The target is a LuxR family transcriptional regulator from Budviciaceae, or possibly one domain of it.

Target sequence: MEFFKYDLGIKQSLEQSLKDFGIKRYSYFLSQKSINSSPLVISNYPTEWVSGYMDAELYLIDPVFLSAKQTILPFAWSEISSPDKPWGGGEVLKFAQQHNLFDGYTFTIHDNNNHMALLSFCNIDEDQDFHCNIRKYKAEIQLLLNYTHDEIIKTILNYQLANKQCILSSREIEILQWVSLGKTYVESAIILGIRERTIKFHMKNIVNKLNVSNAKHAIKKAIELDLLD

Starting binder: MTEEELEEALEEIKELIRRAKSPERRREIYKKIGKAARRADIEAGLETPPAAIYLQPNGVNLFVDPENKELIEALKDKFEEAIEEIREEE

Predicted structure:
Amino acid sequence: MEFFKYDLGIKQSLEQSLKDFGIKRYSYFLSQKSINSSPLVISNYPTEWVSGYMDAELYLIDPVFLSAKQTILPFAWSEISSPDKPWGGGEVLKFAQQHNLFDGYTFTIHDNNNHMALLSFCNIDEDQDFHCNIRKYKAEIQLLLNYTHDEIIKTILNYQLANKQCILSSREIEILQWVSLGKTYVESAIILGIRERTIKFHMKNIVNKLNVSNAKHAIKKAIELDLLD
Amino acid sequence: MTEEELEEALEEIKELIRRAKSPERRREIYKKIGKAARRADIEAGLETPPAAIYLQPNGVNLFVDPENKELIEALKDKFEEAIEEIREEE
């Protein structure tokens, strides 16, 4: 199946926990750290907000998003504001003005699967208790992000494993991994306990399956497609 | 069935991403597909849970309420439109 059921349990559980902490508005963003991906967004912000932000690709220049790449600690948005670089420029500033996005707080996670996530809260409703609730429940919020991220990323990783099997076989991946590390076909054959001509046969199949011209291009393409460890 | 047609559209999107000739072209595809999904959310209604889509070089993950038949049909229609536009550019 090429798509996952929208697990209302994930969204509902997240929102209920945040409500228990006195937090009404949130956005969860999932992104890859080393590959340009289009972020996954789960949010209870208005659809107009989410659509405008995502269509304009504001996450590429948003100082909140950029700062989250650099820290494992939560931060208030006031901590990253600078007179020299207000909101990363015109489009982000205009968007922030349109949606009253000046007072907020962001939690981050960086995992060992080349992904990161942000859980951001914007005080759109101007709640007087907003920062107090964040301080009070800071540890609980961080743990909530960790559980939510783990559930989402496990779903995505299971899909990626299935996709790797559809593109290249397990044997083809093994062979390409050794060749990508600079092993010759002879060396790869010794490591894997097979004949060199078997390596050459699989390399031909790999090149054909990836629609490339040679082994060097196959390695590059496989890295682009995240097929190698 | 509309769900089967949506699955077919997602498979076509995955293939377009996989065969993209450059990282820049892949980003253009992401932008068009992401925009299509968000258009479908708007068309299906602002009071239902929106779809969420994650686009990567190695695949597509669509999170959608399977009981929201209107959103599923809108997603299929918008993805089919985006796929045609992308193919015409190639």

All structures and binding outcomes here come from computation, not experiment.

## Design 1

Q: Is binding impaired by the binder swaps p.Arg38Gln and p.Ile53Met?

A: Yes, severely, the prediction says, and no reliable pose emerges. In the starting baseline, Arg38 in helix 2 lies against target Ser51 and Met54 and forms a salt bridge with Asp55, which neutral glutamine cannot do. Ile53 in strand 1 only grazes the target, so losing arginine is the likelier cause.

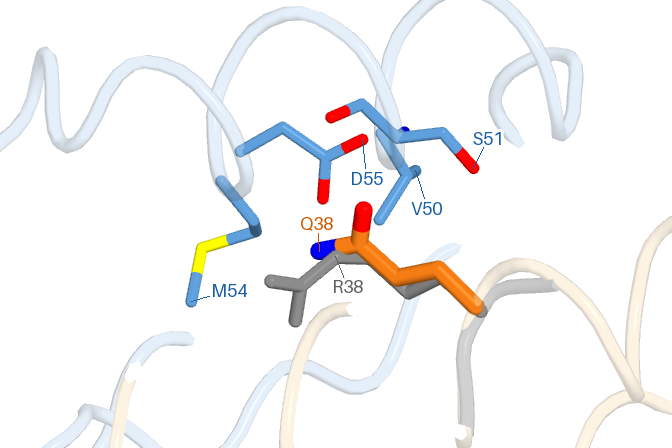
p.Arg38Gln overlaid on the baseline pose near target Ser51, Met54 and Asp55, with the old side chain gray, the new one orange and target residues blue. Here and below, any dashes link polar atoms that lie close in one sampled model; the text counts only contacts that most of the models share.

## Design 2

Q: Does the variant with p.Arg27Ile, p.Val60Phe and p.Phe63Tyr hold the target more tightly?

A: Seemingly not; its predicted grip loosens drastically, leaving the pose uncertain. Isoleucine cannot keep Arg27's salt bridge to target Glu57. In strand 2, the peripheral Val60 gains bulk, and tyrosine adds a hydroxyl where Phe63 nestles among target Phe4, Tyr6, Leu40 and Thr155. Any of these could be responsible.

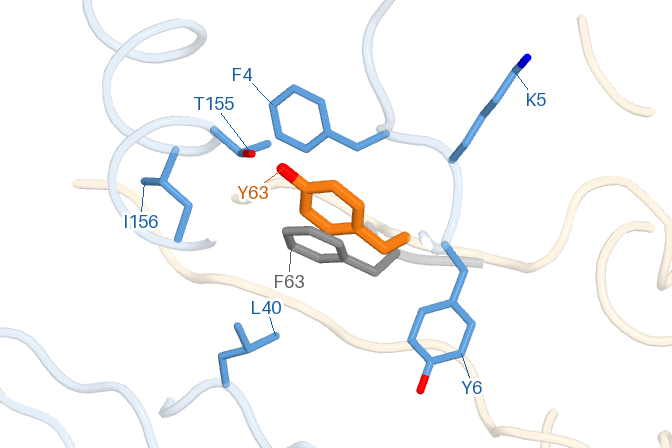
p.Phe63Tyr overlaid on the baseline pose among target Phe4, Tyr6, Leu40 and Thr155.

## Design 3

Q: Do p.Leu55Phe and p.Val64Lys confer improved recognition of the target?

A: No, predicted recognition worsens sharply, with no dependable pose. Leu55 in strand 1 pairs its backbone with target Ser38, while loop residue Val64 pairs with Tyr6 and touches Phe3. A bulky ring or a new charge may disturb these close fits.

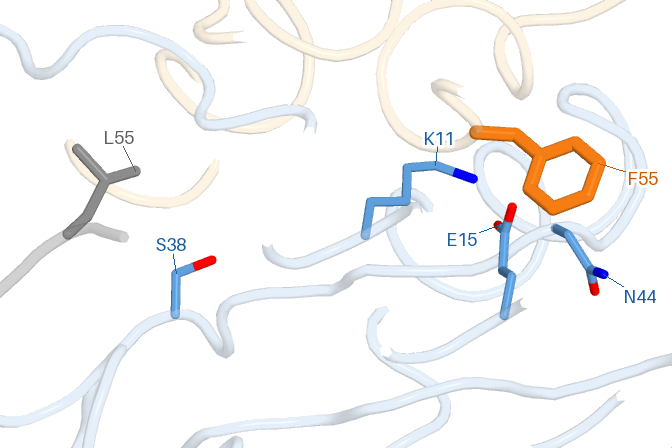
p.Leu55Phe overlaid on the baseline pose near target Ser38 and Asn44.

## Design 4

Q: Is binding impaired by p.Arg38Gln with p.Asn58Asp?

A: Yes, predicted binding suffers greatly, and the placement is again unreliable. The charge that pairs with target Asp55 is gone once more. Loop residue Asn58 only brushes the target, but it lies near target Asp226, which could repel an aspartate.

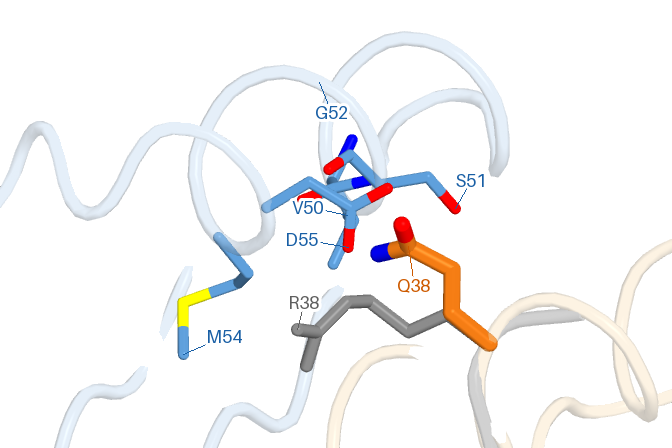
p.Arg38Gln overlaid on the baseline pose beside target Ser51, Met54 and Asp55.

## Design 5

Q: Does the variant with p.Glu7Arg and p.Asn61Leu hold on more tightly?

A: Seemingly yes; its modelled grip tightens. Asn61 in strand 2 rests on target Tyr159 alone, whereas leucine also reaches Phe3 and Ile156, a hydrophobic patch that plausibly prefers a nonpolar partner. In helix 1, Glu7 lies against target Met1 and Phe3, while Arg7 only skims Met1 and Phe4. Leu55 loses its pairing with target Ser38, yet the design comes out ahead, and both swaps enter the baseline.

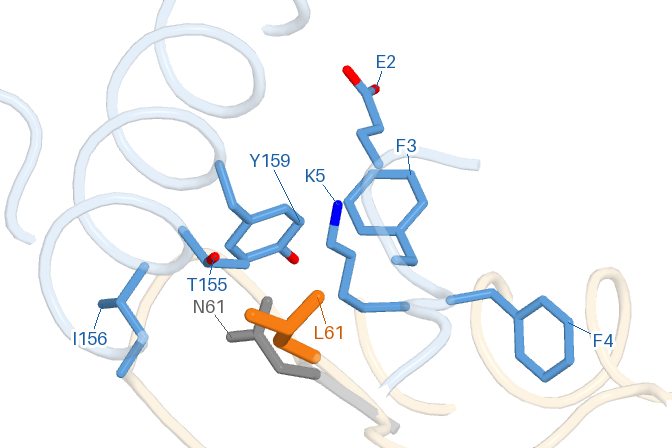
p.Asn61Leu with target Phe3, Ile156 and Tyr159.

## Design 6

Q: Do p.Leu6Trp and p.Arg38Gln confer improved recognition?

A: No, computed recognition is much poorer, and no trustworthy pose is found. Tryptophan may crowd the spot where Leu6 in helix 1 meets target Phe4. Still, p.Arg38Gln has now fared badly with three different companions, which suggests that the bridge to target Asp55 matters.

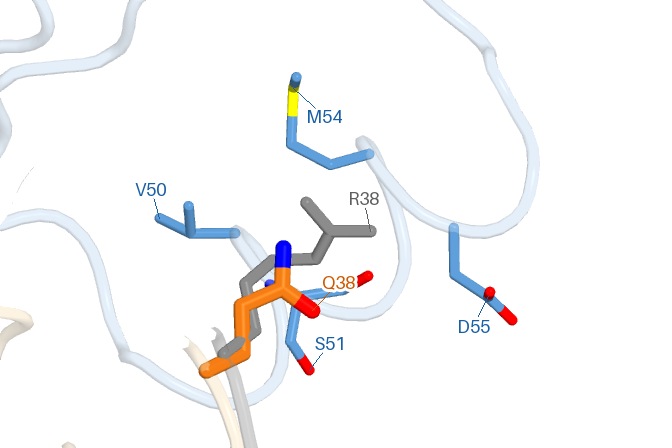
p.Arg38Gln near target Ser51, Met54 and Asp55.

## Design 7

Q: Is binding impaired by p.Arg38Thr and p.Val64Phe?

A: Yes, heavily, according to the model. Short, neutral Thr38 keeps contact with target Ser51 but loses Met54 and Asp55, and the binder's neighbouring Arg39 also loses its bridge to Asp55. Phe64 trades valine's packing on target Phe4 for a backbone hydrogen bond with Tyr6. The lost charge pairing fits the earlier Arg38 results, though Phe64 may contribute.

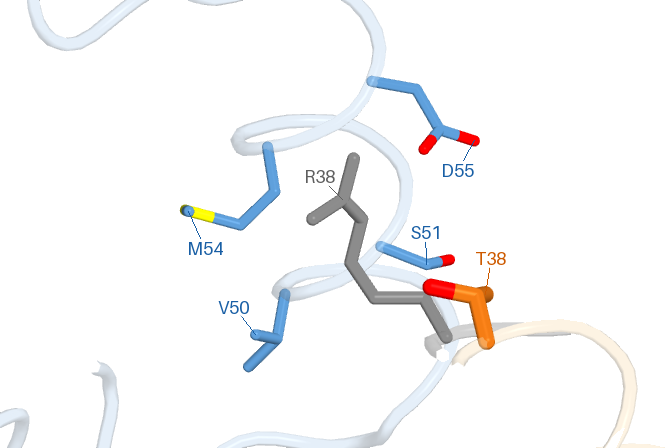
p.Arg38Thr near target Ser51, Met54 and Asp55.

## Design 8

Q: Does the variant with p.Pro57Gln and p.Val64Arg hold on more tightly?

A: Seemingly not; its grip is predicted to loosen. Loop residue Pro57 sits against target Leu225 and Asp226, while glutamine finds no lasting contact. Arg64, like Phe64, bonds to the backbone of target Tyr6 but stops packing on Phe4. Compact nonpolar residues appear to suit both sites.

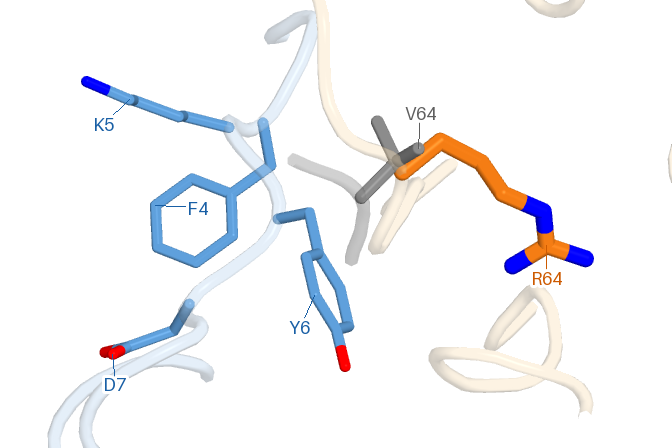
p.Val64Arg beside target Phe4, Lys5, Tyr6 and Asp7.

## Design 9

Q: Do p.Arg7Glu, p.Tyr54Pro and p.Asn58Lys confer improved recognition?

A: No, predicted recognition falls steeply, and the binder shifts position. Tyr54 in strand 1 packs against target Leu30, Leu40 and Ile156 and hydrogen-bonds to Gln32, His115 and Gln160. Proline, poorly suited to strands, keeps none of this. Lys58 exchanges asparagine's hydrogen bonds to target Asn163, Leu225 and Asp226 for contact with Cys166, and the restored Glu7 touches Met1. Losing tyrosine is probably a major cost, though it is not tested alone.

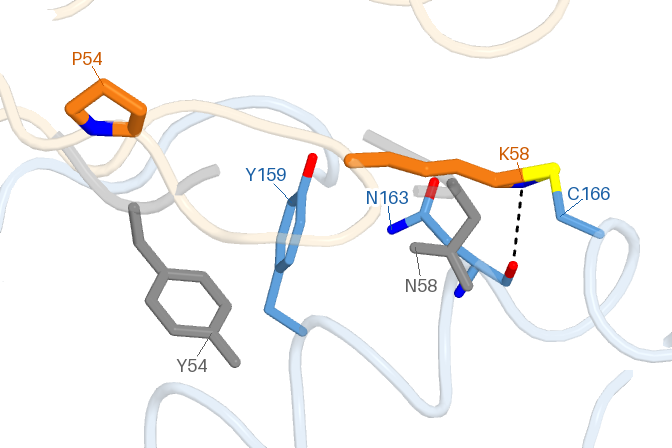
p.Asn58Lys and p.Tyr54Pro near target Tyr159, Asn163 and Cys166, with the old binder overlaid on the new pose.

## Design 10

Q: Is binding impaired by p.Glu11Gly, p.Leu62Ser and p.Phe63Ile?

A: Yes, the model predicts weaker binding. Leu62 in strand 2 pairs its backbone with target Phe3 and Lys5 and packs on Phe4; serine merely brushes them. Ile63 gives up phenylalanine's contacts with target Leu40 and Thr155. The smaller side chains seem to let this strand slip away. Position 11 has no stable target contact either way, although glycine may destabilize helix 1.

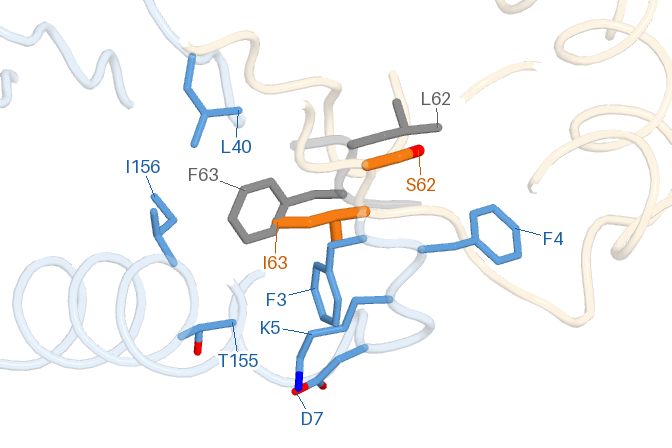
p.Phe63Ile and p.Leu62Ser with target Phe3, Phe4, Lys5, Leu40 and Thr155.

## Design 11

Q: Does the variant with p.Tyr54Phe and p.Leu62Ile hold on more tightly?

A: Seemingly not; its computed grip slackens. Phe54 still packs on target Leu40 and Ile156, but without a hydroxyl it loses the hydrogen bonds to Gln32, His115 and Gln160. Ile62 loses the backbone pairing with target Phe3 and Lys5. Both swaps look conservative, yet each gives up specific interactions.

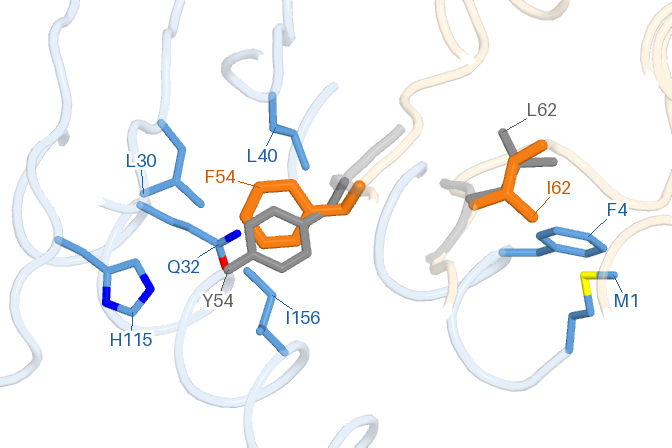
p.Tyr54Phe and p.Leu62Ile with target Phe4, Gln32, Leu40, His115 and Ile156.

## Design 12

Q: Do p.Lys14Asn and p.Asn58Gln confer improved recognition?

A: Yes, predicted recognition improves. In helix 1, Asn14 hydrogen-bonds to target Tyr159, where lysine bonds to Asn163. Gln58 keeps a backbone bond to target Asn163 and a bond to Asp226, but drops asparagine's other links. These rearranged contacts do not clearly explain the gain. Both swaps join the baseline.

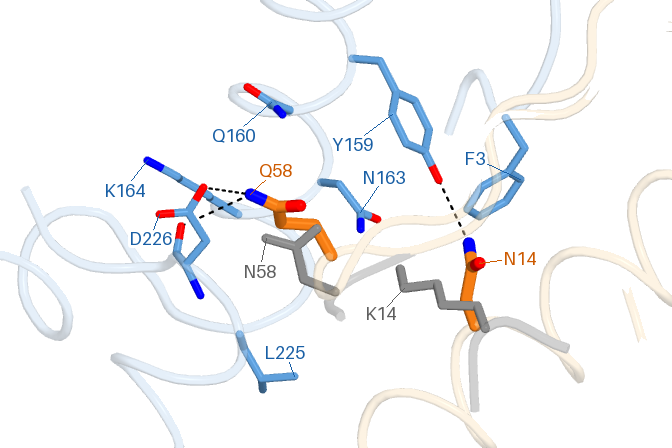
p.Asn58Gln and p.Lys14Asn with target Tyr159, Asn163 and Asp226.

## Design 13

Q: Is binding impaired by p.Tyr30Trp, p.Lys31Arg and p.Pro50Glu?

A: Not at all; it is predicted to be enhanced. In helix 2, Tyr30 has no stable contact in the baseline, whereas the larger tryptophan lies across the target loop of Ile35, Asn36 and Ser37. Arg31 preserves lysine's salt bridge to target Glu57. Loop residue Pro50 only skims target Tyr6, while glutamate forms a salt bridge with Lys11. The new packing and charge pair plausibly both help, and all three swaps carry into the baseline.

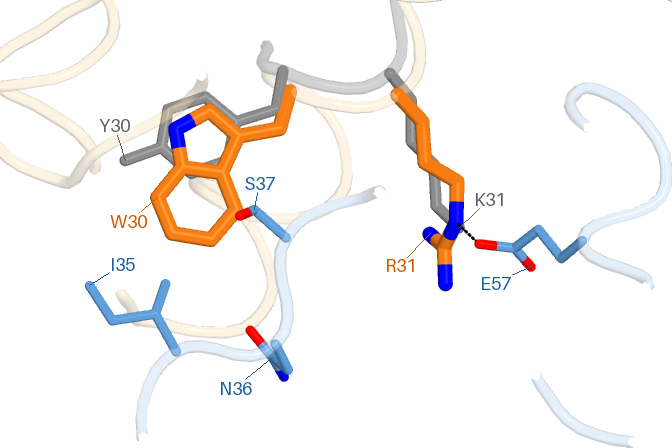
p.Tyr30Trp and p.Lys31Arg with target Ile35, Asn36, Ser37 and Glu57.

## Design 14

Q: Does the variant with p.Asp41Gln and p.Gln56Tyr hold on more tightly?

A: Seemingly not; its modelled grip stays similar. Position 41 in helix 2 grazes target Thr47 either way. In strand 1, Tyr56 replaces glutamine's hydrogen bonds to target Gln32 and Gln160 with packing on Gln160 and a bond to Asn163. Glu50 also loses its bridge to target Lys11. Gains and losses apparently cancel, and the baseline stands.

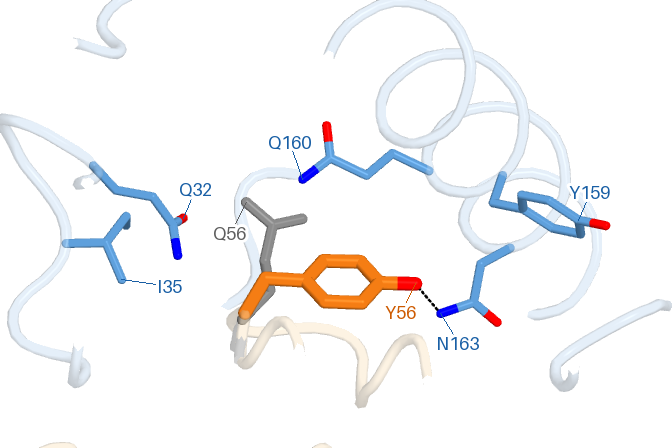
p.Gln56Tyr among target Gln32, Gln160 and Asn163.

## Design 15

Q: Do p.Asp41Leu, p.Pro49Val and p.Ala51Tyr confer improved recognition?

A: No; predicted recognition is essentially unaffected. Leu41 makes closer contact with target Thr47. In the loop, Val49 keeps proline's backbone bond to target Lys11 and its packing on Val50, but loses Ser43. Tyr51 only just reaches target Asp7 and Val41, where alanine has no lasting contact. These sites seem tolerant, and none of the swaps is kept.

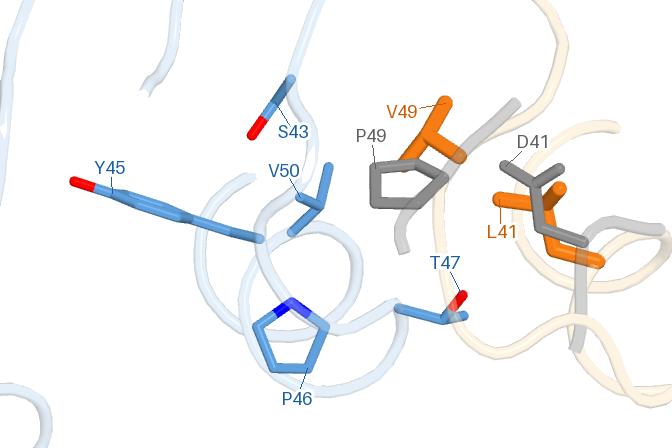
p.Pro49Val and p.Asp41Leu near target Ser43, Thr47 and Val50.

## Design 16

Q: Is binding impaired by p.Leu6Met, p.Arg7Val and p.Leu61Met?

A: No, it is preserved in the prediction. Met6 and Val7 both settle against target Phe4, which their predecessors touch little or not at all in this baseline. Met61 keeps leucine's contacts with target Ile156 and Tyr159 and adds Thr155, consistent with a site that accepts more than one nonpolar shape. The extra contacts bring no clear gain, so the baseline remains.

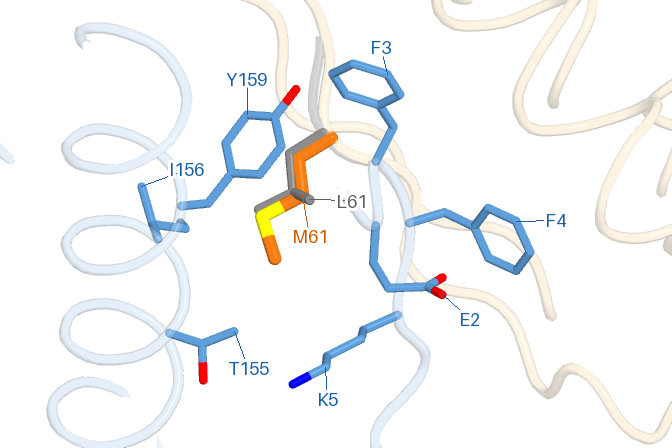
p.Leu61Met with target Thr155, Ile156 and Tyr159.

## Design 17

Q: Does the variant with p.Arg27Leu and p.Ile53Leu hold on more tightly?

A: Seemingly not; its expected grip is about the same. Arg27 now rests on target Asn36 instead of bridging to Glu57, so leucine, which just brushes Asn36, probably sacrifices little. Position 53 grazes target Leu40 with either side chain. Neither swap is adopted.

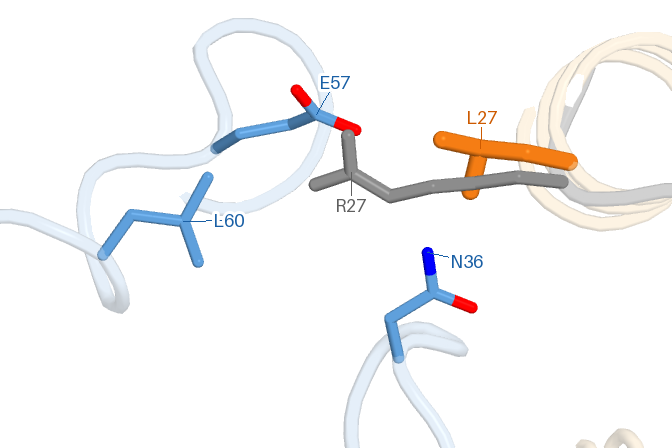
p.Arg27Leu near target Asn36 and Glu57.

## Design 18

Q: Do p.Leu10Val, p.Pro49Tyr and p.Gln58Tyr confer improved recognition?

A: No, modelled recognition worsens. Leu10 in helix 1 packs against target Phe3 and Phe4, a contact the shorter valine loses. Tyr49 adds backbone bonds to target Tyr45 and Thr47. Tyr58 spreads over target Gln160, Asn163, Lys164 and Ile167 but loses the backbone bond to Asn163. Val64 also leaves target Phe4, so weaker packing there may outweigh the additions. The baseline is unchanged.

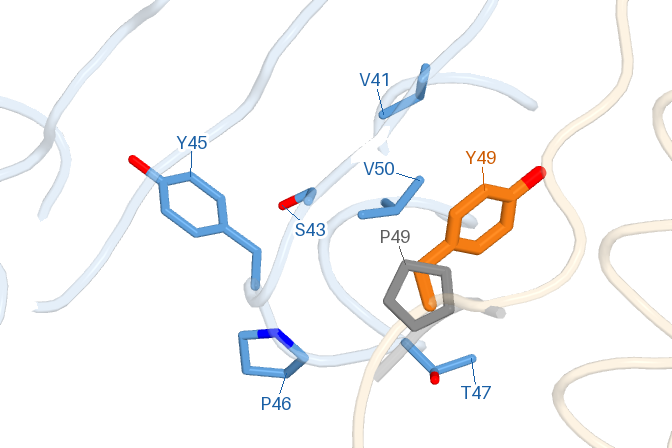
p.Pro49Tyr among target Val41, Tyr45, Thr47 and Val50.

## What the target wants

The best overall is design 13, with a confident modelled interface and far better predicted binding than the start. It carries p.Glu7Arg, p.Lys14Asn, p.Tyr30Trp, p.Lys31Arg, p.Pro50Glu, p.Asn58Gln and p.Asn61Leu.

Final binder: MTEEELREALEEINELIRRAKSPERRREIWRKIGKAARRADIEAGLETPEAAIYLQPQGVLLFVDPENKELIEALKDKFEEAIEEIREEE

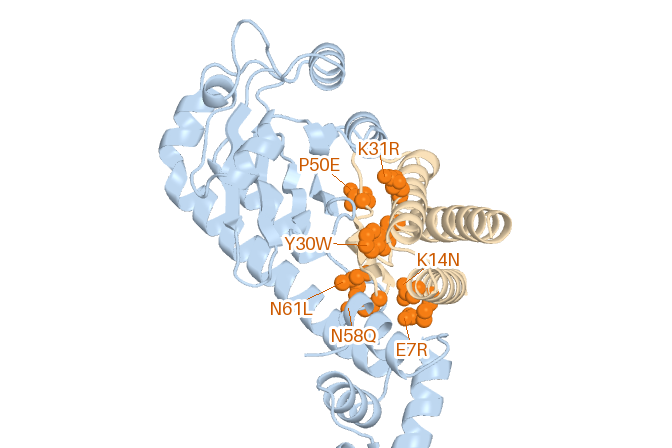
The whole final complex, with the target pale blue, the binder pale orange and the side chains that differ from the start as orange spheres.

Every swap is tested in company, so preferences at single positions are inferences.

The predictions favor nonpolar packing around the target's N-terminal segment and nearby hydrophobic surfaces. Binder Leu10, Leu62 and Val64 meet target Phe4, Phe63 meets Leu40 and Thr155, and leucine or methionine at 61 covers Ile156 and Tyr159. Binder Tyr54 supplies both a ring for packing and a hydroxyl for target Gln32 and His115, while Pro57 fits against Leu225.

Along helix 2, they favor Arg38 opposite target Asp55, a positive charge at 31 opposite Glu57, and tryptophan at 30 on the Ile35 loop. In the binder's loops, they favor glutamate at 50 near target Lys11 and a neutral amide at 58 near Asn163. Binder positions 41, 51 and 53 appear more forgiving.

The predictions argue against removing Arg38's charge, replacing Tyr54, Leu62 or Phe63 even conservatively, shortening Leu10, and putting large or charged side chains at 64.